# Recognizing a helical surface on an archaeal PadR protein

A protein surface that mixes exposed hydrocarbon with charged side chains poses a double problem: a partner must cover the nonpolar groups while leaving the charges either paired or wet. The target here, an archaeal transcription regulator PadR N-terminal domain-containing protein, presented such a surface to a 70-residue helical minibinder.

Target sequence: MTEDPKKQFVQRISRSFLDILILRLIQAEPMWGYKIIKKTESLFEIKLRHGAIYPLLNTLEAEGYARSEKITKKGRIRKVYEITPKGIQLIDAYHEVLKEQLEKLDLQKEA

Starting binder: SQEEREYLREIVAFLREAAPDVKVSGDPELARKLLRVLRKFLRMARRLGMEDAVREIERYIRIGERVAAQ

Here is the predicted structure of the unmutated complex.
């Protein structure tokens, strides 16, 4: 397929950094949307509305970076999100670009 | 100069996005790279008198130090 991971990252760089953060969280362990919200809020002591997170999850799933599975726990249906191989490739590409950018900034003269 | 201040604002915006990723990644080598950059631009922010940027960069340094110590 023509989807180069670095090209995928460039196409995504104009999107919220939040997409990459969500993917890293579900890479560490599959989790349901509420847990994703709670972990994301704890990183910078911010409150995220459910209306901000669930559209991002839907988009990530539609684009193939994440997938969800419905499970029934104590009579309630929950969607558990996990990363896909395509999502892992996106994180890896982001990681390499981030390393390159940090190295570039480190080499710049302070004046 | 105003050009330097604008540049620093762009750098801080980048660091604002990078620091949480480094924290979640837990990668000590990435954290050490981030720390070198943070310390460089902390000096620039102090020279330019940009106190909000100084405080924000100092916050990210604490993040990088925790990850680098792992």
């Amino acid at each position: 397929m023509t989807e180069d991971p670095k090209k995928q990252f460039v196409q995504r760089i104009s999107r919220s950094f939040l997409d990459i953060l969500i993917l890293r969280l579900i890479q560490a362990e599959p989790m349901w949307g509420y847990k994703i919200i709670k972990k994301t809020e704890s990183l910078f002591e911010i409150k995220l509305r459910h209306g901000a997170i669930y559209p991002l999850l839907n988009t990530l799933e539609a684009e193939g970076y994440a997938r969800s599975e419905k499970i029934t726990k104590k009579g309630r249906i929950r969607k558990v999100y996990e990363i896909t191989p395509k999502g892992i490739q996106l994180i890896d590409a982001y990681h390499e670009v981030l390393k390159e950018q940090l190295e570039k900034l480190d080499l710049q003269k302070e004046a | 100069s105003q050009e330097e201040r604008e540049y620093l604002r762009e750098i801080v915006a980048f660091l604002r996005e990078a620091a949480p990723d480094v924290k979640v990644s837990g990668d000590p080598e990435l954290a050490r790279k981030l720390l070198r950059v943070l310390r460089k631009f902390l000096r620039m922010a102090r020279r330019l008198g940009m106190e909000d940027a100084v405080r924000e960069i100092e916050r990210y340094i604490r993040i990088g130090e925790r990850v680098a110590a792992q």

All structures and binding effects described here were computed, and experiments might show something different.

In the starting model, the binder's first helix laid Phe14 against target Leu98, Gln101, Leu102 and Leu105, then ran past target Phe17, Arg24 and Phe44. Its second helix met the same leucines and directed basic side chains toward target Glu103, Asp106 and Glu110. Each mutant was made from, and compared with, the working design, meaning the best sequence up to that point.

## The end of the first helix and the acidic edge

With P20D and E65R in place, predicted binding fell sharply. Binder Pro20 had rested on target Phe44, whereas Glu65, in the binder's third helix, had no lasting partner. The mutant could not be placed reliably. A carboxylate beside an aromatic ring may have been costly, but the replacements were not tested separately.

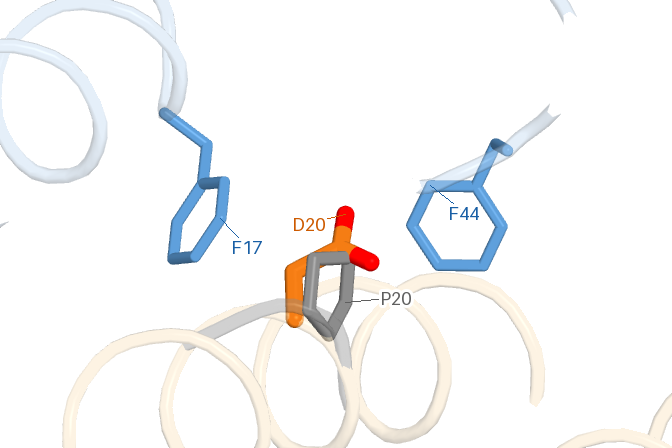
P20D laid onto the earlier pose, with the old side chain gray, the new one orange, and target Phe17 and Phe44 blue. These views use one predicted model apiece and draw its polar contacts as dashes; the description keeps to bonds found in a majority of the models.

Modelled binding after D27T and R43E was greatly reduced, and no dependable complex emerged. Binder Asp27, in a loop, had only grazed target His95, while binder Arg43 had formed a salt bridge with target Glu110. Reversing that charge could have introduced repulsion, although the loop replacement might also have contributed.

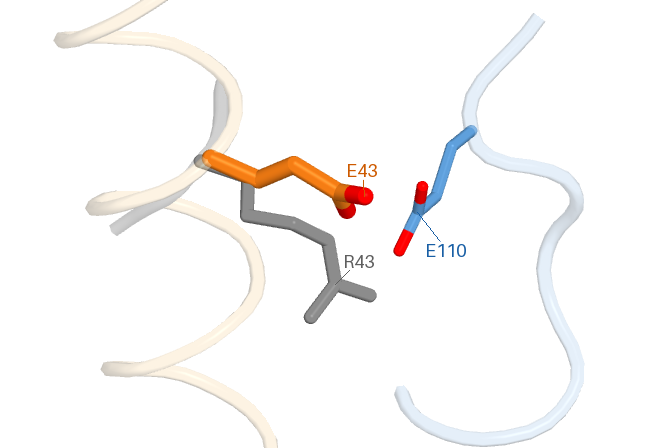
R43E superimposed on the earlier pose beside target Glu110.

The R36K mutant was predicted to perform far worse than the working design. Binder Arg36 had lain against target Asp106 and formed a salt bridge with it; with lysine, the binding geometry became uncertain. Since the positive charge was retained, the contacts did not explain so large a loss.

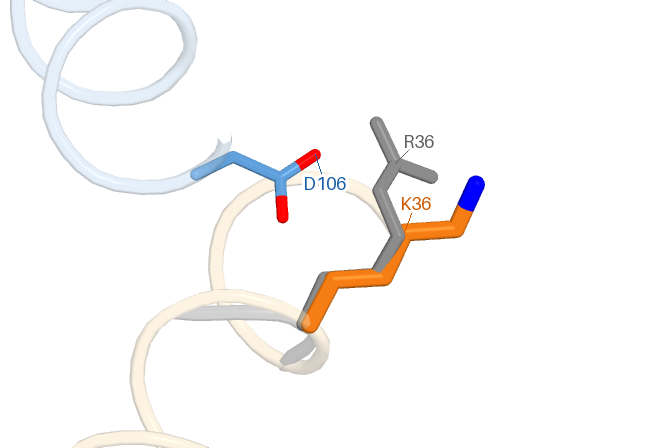
R36K laid onto the earlier pose near target Asp106.

## The aromatic patch and its neighboring helix

With P20W in place, predicted binding rose. Where proline had touched only target Phe44, tryptophan reached Phe17 as well. Binder Asp21 also gained contact with target Leu98, although binder Val24 drew away from target Leu21 and Leu43. Fuller coverage of the aromatic rings probably outweighed those losses, and P20W was carried forward.

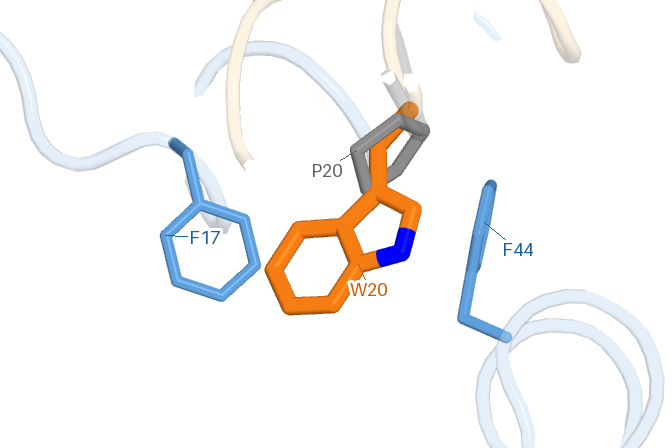
P20W with target Phe17 and Phe44.

The L30K mutant fared far worse than the working design in the calculations. Leu30, on the binder's second helix, had leaned on target Lys99 and Leu102, and the mutant had no trustworthy pose. A positive charge was plausibly unwelcome between another lysine and a leucine.

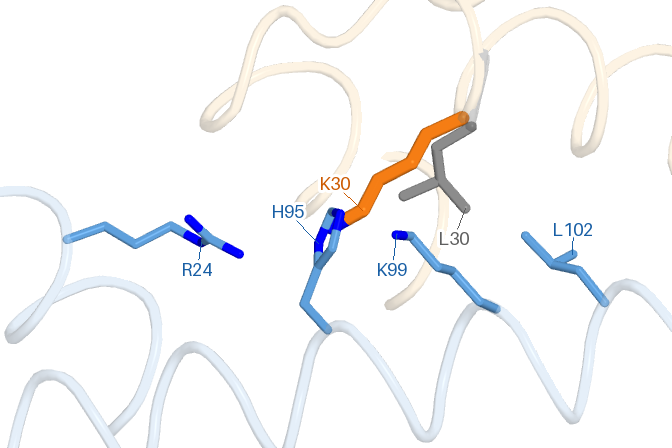
L30K overlaid on the earlier pose among target Arg24, His95, Lys99 and Leu102.

Computed binding after D21W improved. Binder Asp21 had formed a salt bridge with target Arg24 and touched Tyr94 and Leu98. Tryptophan gave up the ion pair but nestled among target Ile20, Arg24, Ile91, Tyr94 and Leu98, with a hydrogen bond to His95. An indole, offering a broad nonpolar face and a polar NH, apparently suited this mostly hydrophobic site better than a small anion. D21W joined the working design.

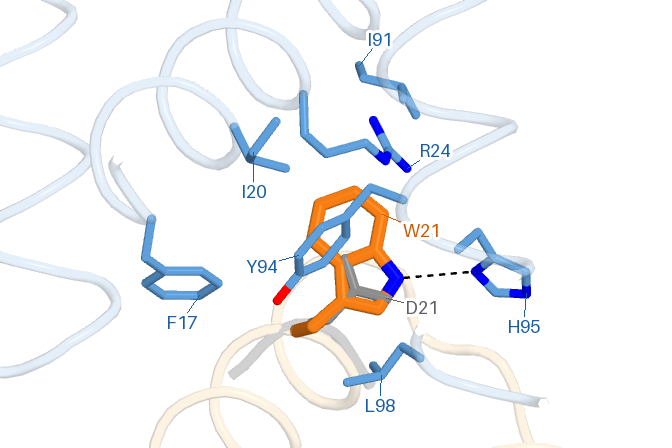
D21W among target Phe17, Ile20, Arg24, Ile91, Tyr94, His95 and Leu98.

## Along the target's leucine stripe

With L15A in place, predicted binding stayed about level. Binder Leu15 had merely brushed target Leu102, so alanine's lack of contact probably cost little; binder Lys33 meanwhile gained contact with that leucine. The replacement was not kept.

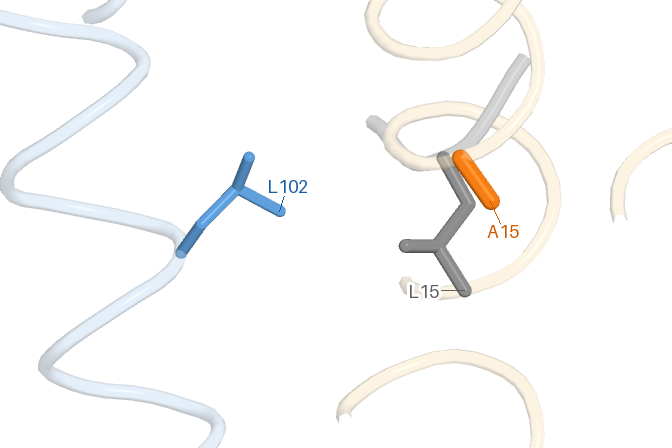
L15A near target Leu102.

Modelled binding after L30N was reduced. In the working design, binder Leu30 lay against target His95, Lys99 and Leu102. Asparagine offered only a hydrogen bond to His95, while binder Asp27 lost its own bond to that histidine. The new polar interaction seemed a poor exchange for leucine's nonpolar coverage.

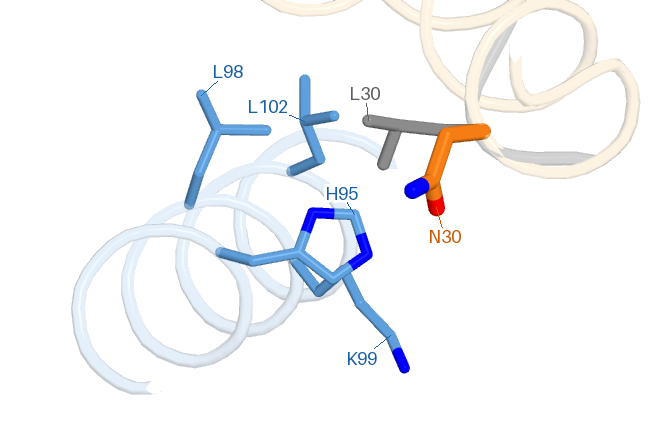
L30N with target His95, Leu98, Lys99 and Leu102.

The mutant carrying F14Y and L34R was predicted to perform far worse than the working design. Binder Phe14 had spanned the leucine stripe, and binder Leu34 had met target Leu102 within it. No reliable pose remained. Burying a hydroxyl or a charge there could have been expensive, but neither replacement could be blamed alone.

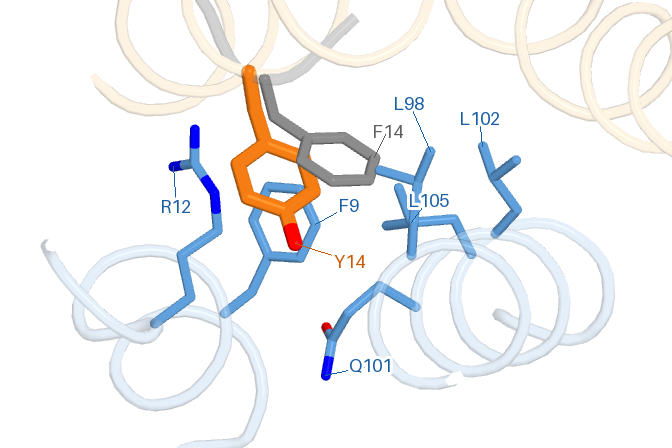
F14Y laid onto the earlier pose with target Phe9, Arg12, Leu98, Gln101, Leu102 and Leu105.

## The face and flanks of the first helix

With E10W in place, computed binding held roughly steady. Neither glutamate nor tryptophan at binder position 10 engaged the target consistently, suggesting that the large ring had nothing to cover. The working design kept glutamate.

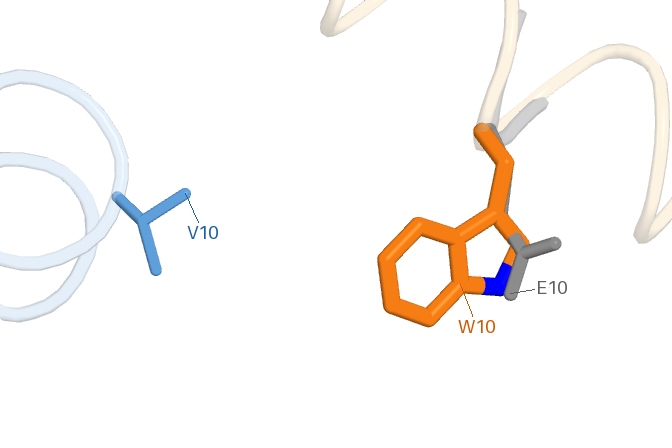
E10W with target Val10.

Predicted binding after A18N and V24I was weaker. Binder Asn18 preserved alanine's contact with target Leu98 and added a hydrogen bond to Tyr94. Binder Ile24 kept target Arg24 but exchanged Leu21 and Phe44 for Leu43. Nearby, binder Trp20 gained contacts, but binder Glu17 left target Phe17 and binder Lys23 lost a hydrogen bond to the target's Leu43 backbone. Either larger side chain might have disturbed the seating of the helix.

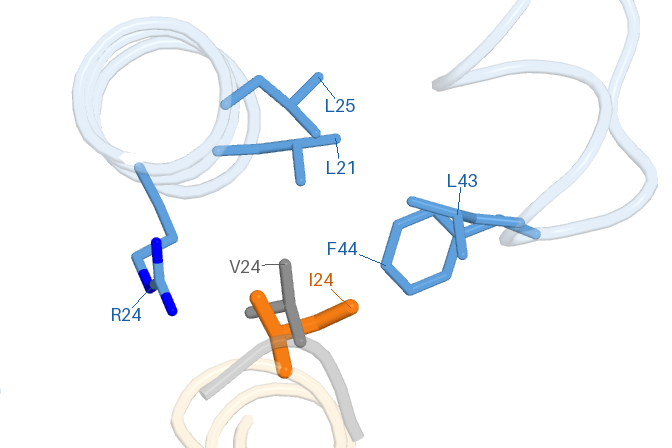
V24I among target Leu21, Arg24, Leu25, Leu43 and Phe44.

The F14M mutant performed about on par with the working design in the model and was not adopted. Methionine retained target Leu105 but gave up phenylalanine's contacts with Leu98, Gln101 and Leu102. Remaining nonpolar may have sufficed, though the contacts alone did not explain this tolerance.

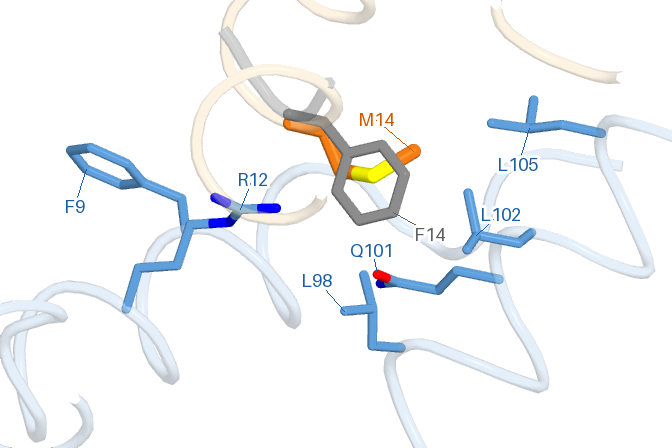
F14M with target Phe9, Arg12, Leu98, Gln101, Leu102 and Leu105.

With W21I in place, predicted binding fell. The binder's new isoleucine still touched target Ile20, Tyr94 and Leu98, but lost Arg24, Ile91 and the hydrogen bond to His95. This site appeared to reward tryptophan's reach and polar group as well as its hydrophobicity.

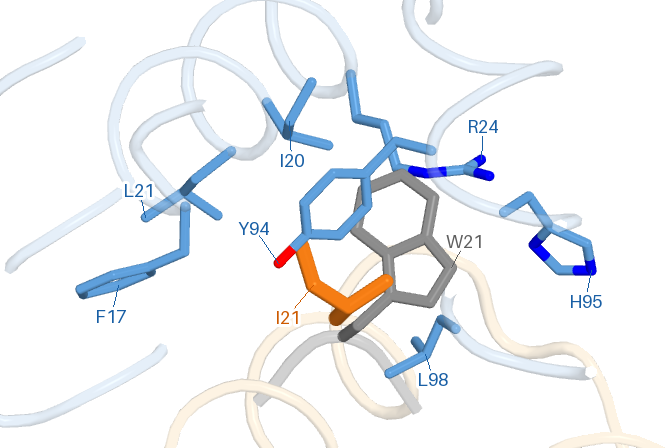
W21I among target Phe17, Ile20, Leu21, Arg24, Tyr94, His95 and Leu98.

## The margins of the leucine stripe

Modelled binding after R36H was essentially unchanged, and arginine stayed. Histidine remained against target Asp106, with a hydrogen bond replacing the salt bridge. An ion pair thus seemed dispensable here, which left the earlier lysine result unexplained.

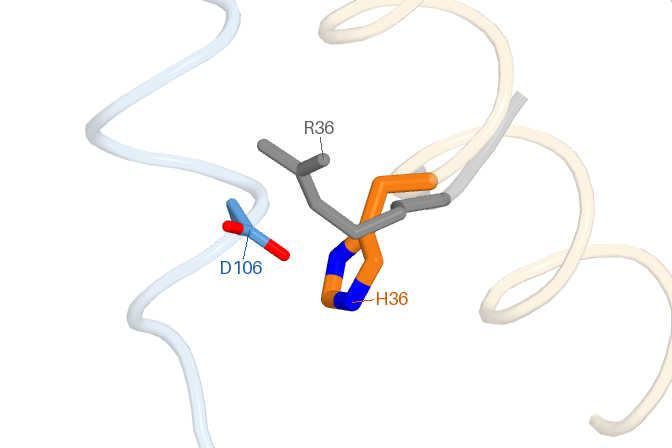
R36H beside target Asp106.

The L15G mutant was expected to bind about as well as the working design and was set aside. As with alanine, the glancing contact with target Leu102 disappeared and binder Lys33 met that residue. The side chain at binder position 15 appeared to contribute little to recognition.

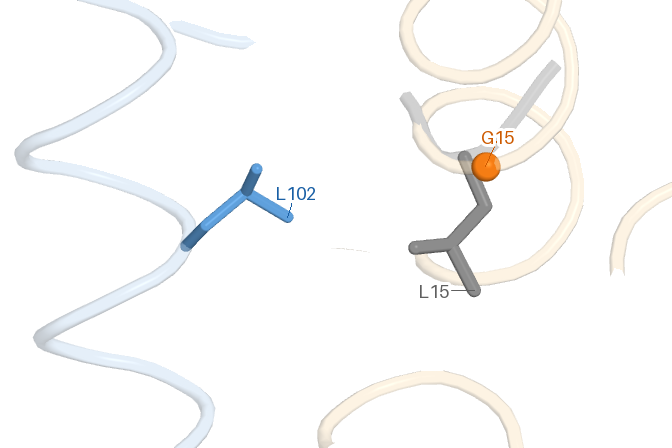
L15G near target Leu102.

## The phenylalanine pair and the second helix

With W20I and R43N in place, predicted binding rose. Binder Ile20 kept tryptophan's partners, target Phe17 and Phe44, and added Leu21 and Leu43. Binder Asn43 had no steady partner, so the salt bridge to target Glu110 was gone. Binder Arg16 gained a hydrogen bond to the target's Phe44 backbone, while binder Lys23 lost its bond to the Leu43 backbone. The compact, branched isoleucine may have fitted the patch more closely, but its effect was not isolated. Both replacements were carried forward.

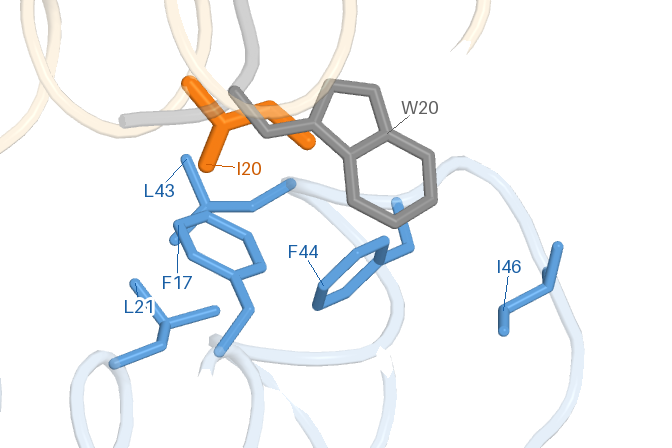
W20I among target Phe17, Leu21, Leu43, Phe44 and Ile46.

Computed binding after E17W declined. Tryptophan lay against target Phe17, as glutamate had, and found no new partner, while binder Ile20 lost target Leu43. The added bulk may have unsettled the neighboring fit.

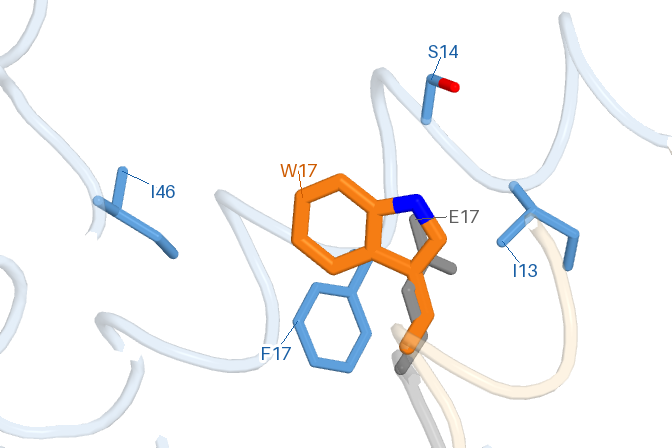
E17W with target Ile13, Ser14, Phe17 and Ile46.

The L30P mutant was predicted to perform worse than the working design. Proline surrendered leucine's contacts with target Lys99 and Leu102 and only skimmed His95. Binder Ala18, Ile20 and Trp21 also lost some packing. Reduced nonpolar coverage was again a likely cause, perhaps compounded by proline's tendency to distort helices.

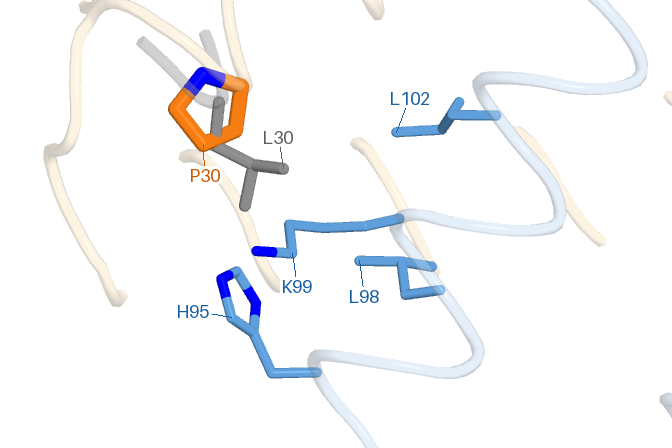
L30P with target His95, Leu98, Lys99 and Leu102.

## The whole interface

The best design overall differed from the start by P20I, D21W and R43N. It was predicted to bind far better, with a confidently modelled interface.

Final binder: SQEEREYLREIVAFLREAAIWVKVSGDPELARKLLRVLRKFLNMARRLGMEDAVREIERYIRIGERVAAQ

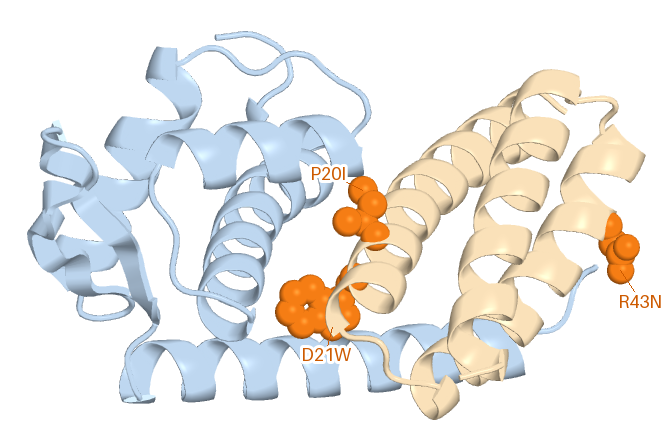
The final complex, with the target pale blue, the binder pale orange and the side chains that differ from the start as orange spheres.

The predictions favored nonpolar side chains matched in shape to each part of the site. Binder position 21 did best with tryptophan, which spanned target Ile20, Arg24, Ile91, Tyr94 and Leu98 and bonded to His95. Position 20 favored a hydrophobic group covering target Phe17 and Phe44, and position 30 preferred leucine to lysine, asparagine or proline. Binder Phe14, for which methionine could substitute, covered the leucine stripe with Ile11, Leu34, Val37 and Phe41, none of these latter residues having been tested alone.

At the acidic edge, binder Lys33 and Lys40 kept their polar contacts, position 36 accepted arginine or histidine but not lysine, and the best design needed no salt bridge at position 43. Replacements at peripheral binder positions 10 and 15 offered no predicted gain. The models argued against tryptophan at position 17 and, less directly because the evidence came from paired replacements, against charges at positions 20 and 34 or an acid facing target Glu110.